# Designing an antibody Fv against RuvC

The target is the crossover junction endodeoxyribonuclease RuvC from Candidatus Jorgensenbacteria.

Target sequence: MIILGIDPGTVRIGIGVLEKRGGELLYKKSGLLEVGGGTDDATKLLRMERSLKKLIKEVKPERAGVEMLFFSKNKKTALAVGQARGVIIKTLVECGVPFVEISPIDTKIAVTGSGSSGKVAVAKMVSMILKSSFVGVVDDATDALAIAIAVSQKTLAERAEDGNRL

Starting Fv, with heavy (HC) and light (LC) chains each numbered sequentially: VH: DVQLQESGPSLVKPSQTLSLTCSVTGDSINKNAWSWIRKFPGNRLEYMGYVNFDDGTYYNPSLKSRISITRDTSKNQYYLDLNSVTTEDTATYYCANGQMAYWGQGTLVTVSA VL: DIVLTQSPATLSVTPGNSVSLSCRASQSVDAYLHWYQQKSHESPRLLIKYADIRESGIPSRFRGRGRGTRFRLSINSVETEDFGMYFCQQSKKRNLTFGGGTKLEIK

Modelled complex:
Amino acid sequence: MIILGIDPGTVRIGIGVLEKRGGELLYKKSGLLEVGGGTDDATKLLRMERSLKKLIKEVKPERAGVEMLFFSKNKKTALAVGQARGVIIKTLVECGVPFVEISPIDTKIAVTGSGSSGKVAVAKMVSMILKSSFVGVVDDATDALAIAIAVSQKTLAERAEDGNRL
Amino acid sequence: DVQLQESGPSLVKPSQTLSLTCSVTGDSINKNAWSWIRKFPGNRLEYMGYVNFDDGTYYNPSLKSRISITRDTSKNQYYLDLNSVTTEDTATYYCANGQMAYWGQGTLVTVSA
Amino acid sequence: DIVLTQSPATLSVTPGNSVSLSCRASQSVDAYLHWYQQKSHESPRLLIKYADIRESGIPSRFRGRGRGTRFRLSINSVETEDFGMYFCQQSKKRNLTFGGGTKLEIK
């Protein structure tokens, strides 16, 4: 099963791809979708969509995870993340990719066992779980891999409960 | 296993463009980011930048007006172009995967008249 | 840019003795600090990632510690194969930076 994790950061999008094969997680891809180079937000969002569509066509993910929007002190950051997140979700739906929304706390629990872990602890555990080094990437990419790990751990019962909101 | 190998000229004249190739085996370059790093005489290492799987790039701000990193997925190669070189660009040039876990052997490029 | 300052510049040691190398960052890098070894005529080899995790295949005599701005690499009972250059590298910012290196040489 090919799983795509997406961290819709402030100015760039973290991407993590892994394959779940039996009980093992195999590192496939990670990186950043760079949305810079345009002069306005609308152009950046269009480039984001195009890049994500290209990625989806290449990788053919069977499931995706997107980090939930979580309000913070930085209102400017929250608005930018919300815009990026909307484009990402629209693109996943258009491409027919099933997805789940994962809270930052649930991602941290899935990867480190603690919802209060810092970003570096997440990066350490991603490196250990996937048996790969990520010393040349910033935390956006390792956060996206962490989201993919969290998605890989959701059971059929958990997915059914998410779909059966009473 | 992933293997990387740098190739290109060992001598470049000032004001010319330094052009290097990294050949990658054991992985597809269209799946990851790929980096260039250089080591100056005196052992100072400098990160130069990367090219991403969507042709997006990041360049060291000190180089951004002179540097271009591109790729050719059909050849499984990526490239460094450094314009308007001076003797201060004399260094050993390394390619590396984006995770910085696999490095090439390095190629010495001397910039001299 | 985050400046990494390594000290000492050179360490002379008799094999069997232990050493400690220092890396100081100009601002906090949390634990996004990594250590490389580079022997003569070789490419850099990753030793320690995230301040204190040994890369696969690295002997247990190599140990990293630190957080924030101050980091150390310890080598217990130095072996003849350990002589060479050691670099720290940060990944807190996309503009990755390296320390100036510490040369470990035979006394």

Nothing here is measured: all structures and effects on binding are a model's predictions.

## LC Y50H

Does the LC Y50H candidate hold the target more tightly? Seemingly not; its predicted grip loosens greatly.

LC Tyr50, in CDR-L2, rests against the target's helical Ala123 and Lys124 and hydrogen-bonds to the backbone of Phe134. With histidine, the model cannot place the antibody reliably. The smaller ring may be unable to fill tyrosine's space.

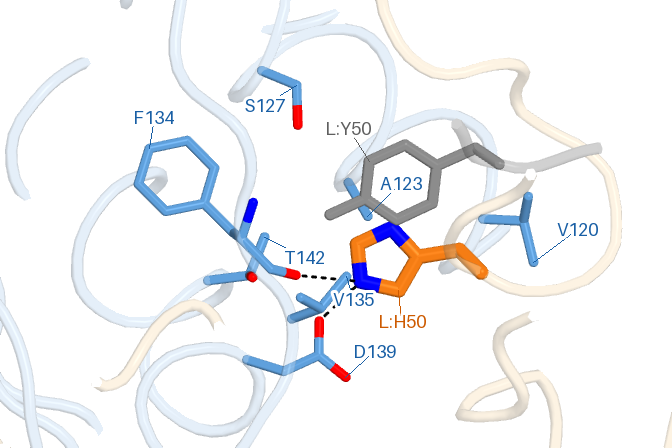
LC Y50H near target Ala123, Phe134 and Val135, with the old side chain gray, the new one orange and target residues blue. Throughout, dashed lines are the polar contacts of just the one model drawn; the description keeps to bonds found in a majority of the models.

## HC N30V + F53I

Does this pair give better affinity than the parent sequence has? No, predicted affinity is poorer.

In CDR-H1, HC Val30 keeps the backbone hydrogen bond to target Lys29 but cannot reproduce asparagine's bond to Glu58. In CDR-H2, HC Phe53 covers target Ile15, Lys29, Gly31, Leu33 and Leu55, whereas isoleucine misses Leu55. HC Asn32 also loses its bond to target Tyr27. Either change could be responsible.

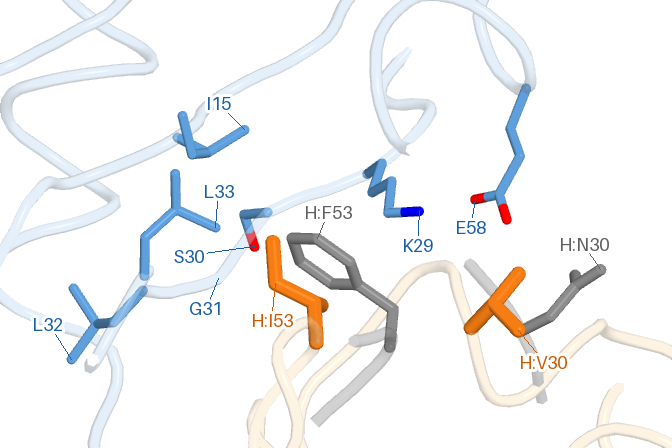
HC N30V + F53I beside target Ile15, Lys29, Leu33 and Glu58.

## HC K31Y + LC Y50S

Would you expect these changes to destabilise the complex? Yes, the model predicts severe destabilisation.

HC Lys31 bonds to target Lys29 through its backbone, and the candidate has no dependable structure to show whether tyrosine does too. Serine strips away the LC Tyr50 ring, which might suffice to explain the loss, given the histidine result.

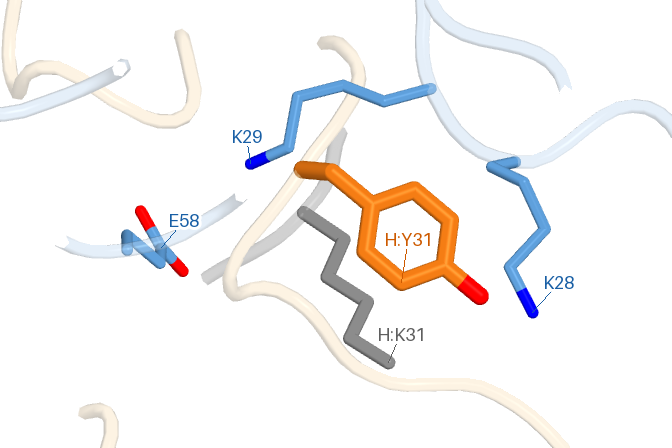
HC K31Y, overlaid on the earlier design's pose, near target Lys28, Lys29 and Glu58.

## HC D55Y + LC A31M + H34Y + R94E

Should this candidate bind worse than the parent sequence? Yes, it is predicted to be far worse.

HC Asp55 only grazes target Lys54, while LC Ala31 and LC His34 meet target Val120 and Val135. All three grow larger. LC Arg94, in CDR-L3, sits near target Arg12 but forms a salt bridge with Glu34, so reversing its charge could swap one repulsion for another. The binding mode becomes uncertain, and no single cause stands out.

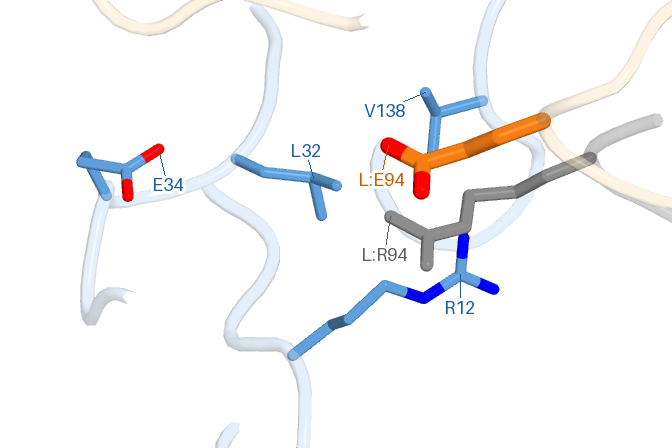
LC R94E among target Arg12, Leu32, Glu34 and Val138.

## HC N52S + F53L

If built, would this candidate beat the parent sequence? Probably not; their predicted binding is about even.

HC Ser52 preserves asparagine's hydrogen bond to the backbone of target Leu32. HC Leu53 retains target Ile15, Gly31 and Leu33 but gives up Lys29 and Leu55. The bond from HC Asn32 to target Tyr27 disappears, while new ones join HC Lys31 to target Ser30 and HC Asp54 to target Ser51. Gains and losses may cancel, and the parent sequence stays.

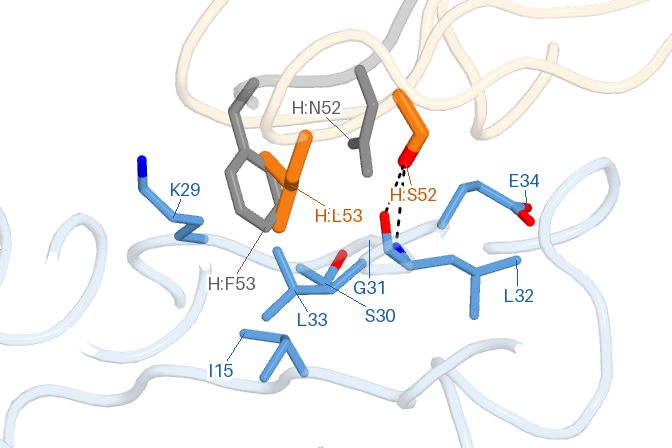
HC N52S + F53L alongside target Ile15, Gly31, Leu32 and Leu33.

## LC A31L + H34Y + Y50R + Q89R

In which direction does this set push binding? Steeply downward, the model predicts.

LC Ala31 lies against target Val120, LC His34 touches target Val135, and LC Gln89 bonds to that valine's backbone. Larger residues may crowd these sites, and LC Arg50 would put positive charge near target Lys124. These remain guesses, since no trustworthy complex emerges.

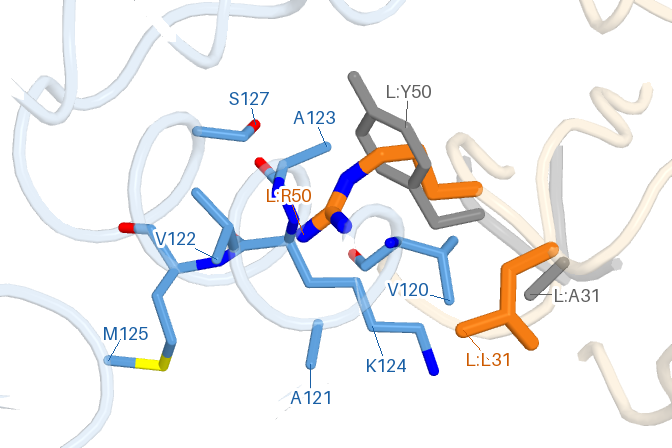
LC A31L + Y50R, overlaid on the earlier design's pose, near target Val120, Ala123 and Lys124.

## HC F53L + A101E

Does this candidate hold the target more tightly? Seemingly yes; its predicted grip is much stronger, and it becomes the parent sequence.

HC Ala101, in CDR-H3, merely brushes target Ser133. The longer glutamate lies against that serine and hydrogen-bonds to Ser132, a suitable partner for a carboxylate. HC Leu53 again covers less than phenylalanine but pairs backbone to backbone with target Leu32, and HC Lys31 gains contacts with target Lys28 and Ser30. The earlier tie with F53L hints that glutamate drives the gain, though neither change is tested alone.

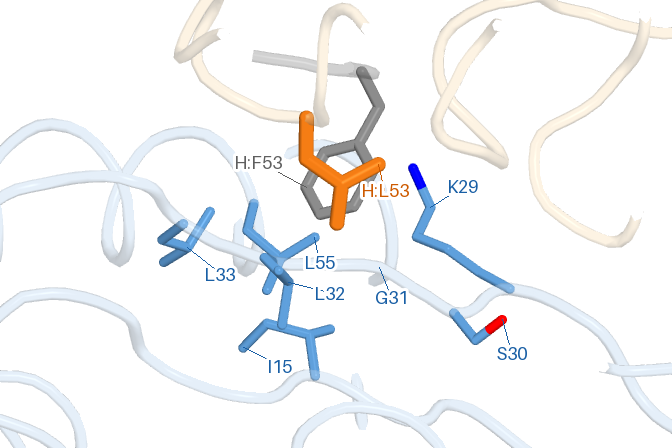
HC F53L beside target Ile15, Gly31, Leu32 and Leu33.

## HC G56T + G98V + LC D30M + S91L

Do these changes improve affinity over the parent sequence? No, predicted affinity is far poorer.

The original residues make only glancing contacts: HC Gly56 with target Glu34, HC Gly98 with target Gly136 and Val137, LC Asp30 with target Val120, and LC Ser91 with target Val135. With the replacements, the model finds no convincing fit. Slight contact need not mean spare room, and glycines may permit loop shapes that branched residues resist.

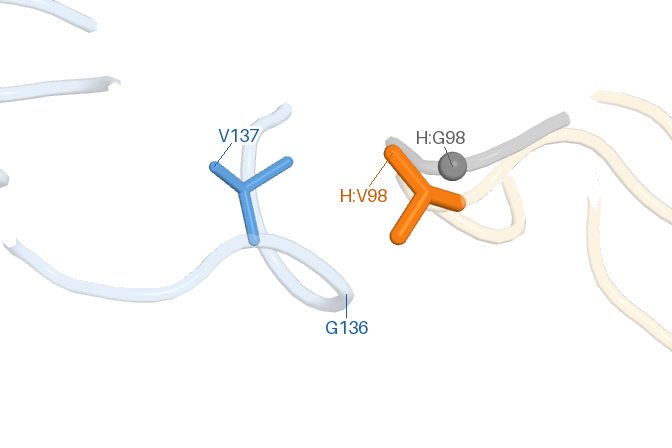
HC G98V, overlaid on the earlier design's pose, next to target Gly136 and Val137.

## HC A33Y + D54M + LC D30Q + I53T

Would you expect this combination to destabilise the complex? Yes, it is predicted to be much less stable.

HC Asp54 hydrogen-bonds to the backbone of target Glu34, a role methionine's side chain suits poorly. LC Ile53 leans on target Lys124 and Met128, where threonine offers less nonpolar surface. HC Ala33 and LC Asp30 just skim target Ser30 and Val120, respectively. The candidate's placement is too uncertain to separate these effects.

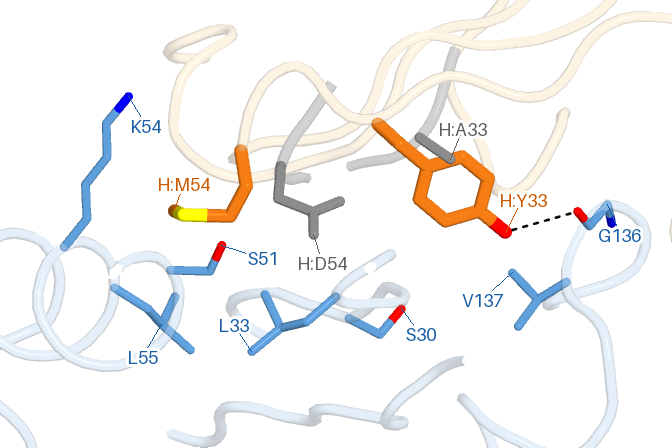
HC A33Y + D54M near target Ser30, Leu33, Ser51 and Val137.

## HC K31N

Should HC K31N bind worse than the parent sequence? No, it is predicted to bind better, so it is carried forward.

Asparagine keeps the backbone pairing with target Ser30 and drops lysine's contact with Lys28. No contact is gained, so the benefit may come from removing a positive charge beside target Lys28 and Lys29.

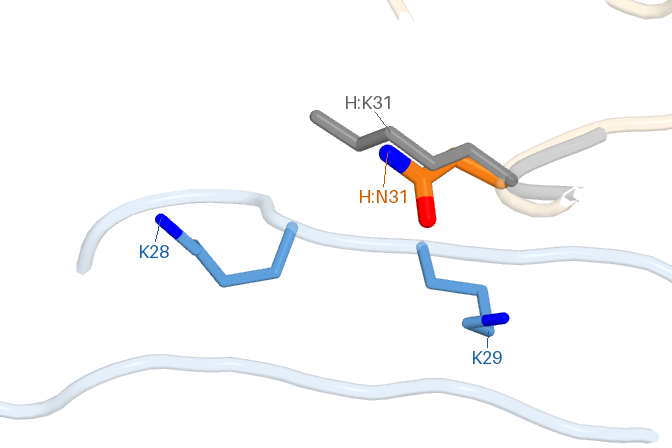
HC K31N next to target Lys28 and Lys29.

## HC A33L + N52S + D54N + Q99N

If built, would this candidate beat the parent sequence? Most likely yes, by prediction, and it becomes the new parent sequence.

HC Leu33 reaches the target's hydrophobic Leu32 and Val137, which alanine misses. HC Ser52 keeps the bond to the target's Leu32 backbone, and HC Asn54 keeps those to Ser51 and the Glu34 backbone. HC Asn99, shorter than glutamine, loses a backbone bond to target Gly136 but retains those to Tyr27 and Val135 and adds bonds to Ser132 and Ser133. Both nonpolar and polar fit seem to improve, but the changes share the credit.

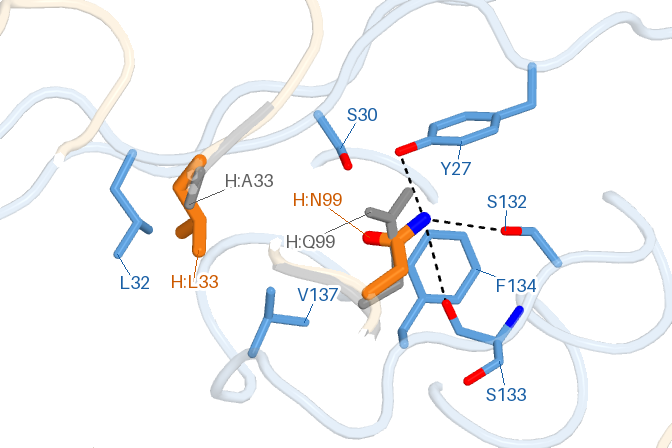
HC A33L + Q99N among target Tyr27, Leu32, Ser132, Ser133 and Val137.

## HC G98Q + N99Y

In which direction does this pair push binding? Sharply downward, according to the model.

HC Gln98 adds hydrogen bonds to target Gly136 and presses against Val137. HC Tyr99 still bonds to target Tyr27 and reaches Ser30, but loses asparagine's bonds to Ser132 and Val135. HC Leu33 also slips off target Val137. The added bulk appears to disturb a close fit.

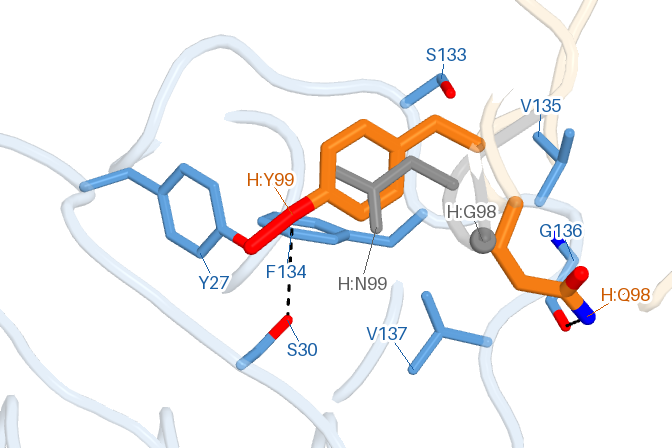
HC G98Q + N99Y near target Tyr27, Ser30, Val135, Gly136 and Val137.

## HC N31M

Does HC N31M hold the target more tightly? Seemingly not; its predicted grip loosens.

Methionine reaches target Lys29, Leu55 and Val59, but the backbone pairing with Ser30 disappears. HC Asn30 also loses its bond to target Lys29, although HC Asn32 gains one to target Ser30. The new hydrophobic contact apparently fails to repay the disrupted backbone bonding.

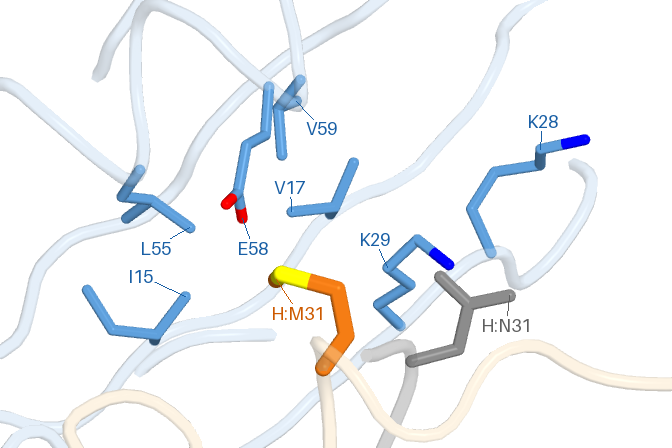
HC N31M near target Lys29, Leu55 and Val59.

## HC G98H + LC I53Y

Does this pair give better affinity than the parent sequence has? No, predicted affinity falls.

Like glutamine, HC His98 bonds to target Gly136 and touches Val137, while HC Leu33 loses that valine. LC Tyr53 extends isoleucine's contact from target Lys124 to Met128, and LC Tyr32 loses packing against target Asp139. The repeated loss at HC Leu33 suggests crowding by HC His98, without proving it.

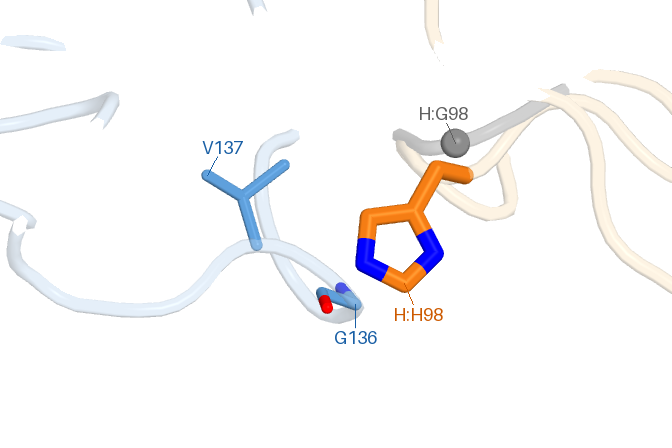
HC G98H beside target Gly136 and Val137.

## HC S52E + N99D + LC Y32L + Y50T

Would you expect these changes to destabilise the complex? Yes, the predicted loss is large.

HC Glu52 brings bulk and charge where serine bonds to the target's Leu32 backbone. HC Asp99 lacks asparagine's side-chain hydrogen-bond donor. LC Leu32 cannot supply tyrosine's hydroxyl for bonding to target Val120 and Asp139, and LC Thr50 removes the ring against target Ala123 and Lys124. The model settles on no reliable arrangement, so any of them could contribute.

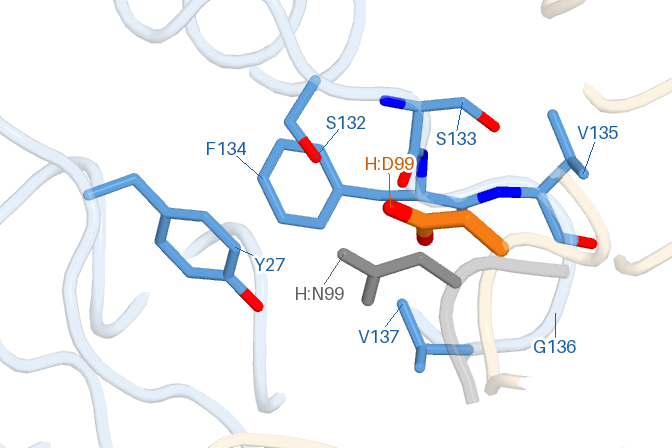
HC N99D, overlaid on the earlier design's pose, near target Tyr27, Ser132, Ser133 and Val135.

## The resulting design

The best design carries HC K31N + A33L + N52S + F53L + D54N + Q99N + A101E, with LC unchanged. Its interface is confidently modelled, and it is predicted to bind far better than the starting Fv.

Final sequence: VH: DVQLQESGPSLVKPSQTLSLTCSVTGDSINNNLWSWIRKFPGNRLEYMGYVSLNDGTYYNPSLKSRISITRDTSKNQYYLDLNSVTTEDTATYYCANGNMEYWGQGTLVTVSA VL: DIVLTQSPATLSVTPGNSVSLSCRASQSVDAYLHWYQQKSHESPRLLIKYADIRESGIPSRFRGRGRGTRFRLSINSVETEDFGMYFCQQSKKRNLTFGGGTKLEIK

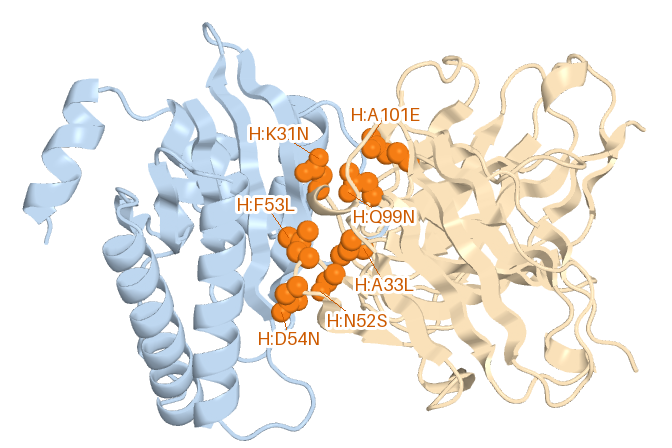
The final complex, with the target pale blue, the binder pale orange and side chains that differ from the start as orange spheres.

## What this target wants

Along the target strand from Lys29 to Glu34, the predictions favor backbone hydrogen bonds, compact polar residues at HC 30, 31, 52 and 54, and leucines at HC 33 and 53. At the target loop from Ser132 to Val137, they favor hydrogen-bonding HC Asn99 and Glu101 beside a small HC Gly98.

They also favor keeping LC Tyr32 and Tyr50 against the target helix bearing Val120 and Lys124, along with the salt bridges from LC Asp52 to target Lys124 and LC Arg94 to target Glu34.

Avoid replacing LC Tyr50 or putting lysine or methionine at HC 31. Be wary of bulk at HC 98 and 99 or around target Val135, although that evidence comes from combined changes. Extra contacts can accompany weaker predicted binding when they displace existing ones.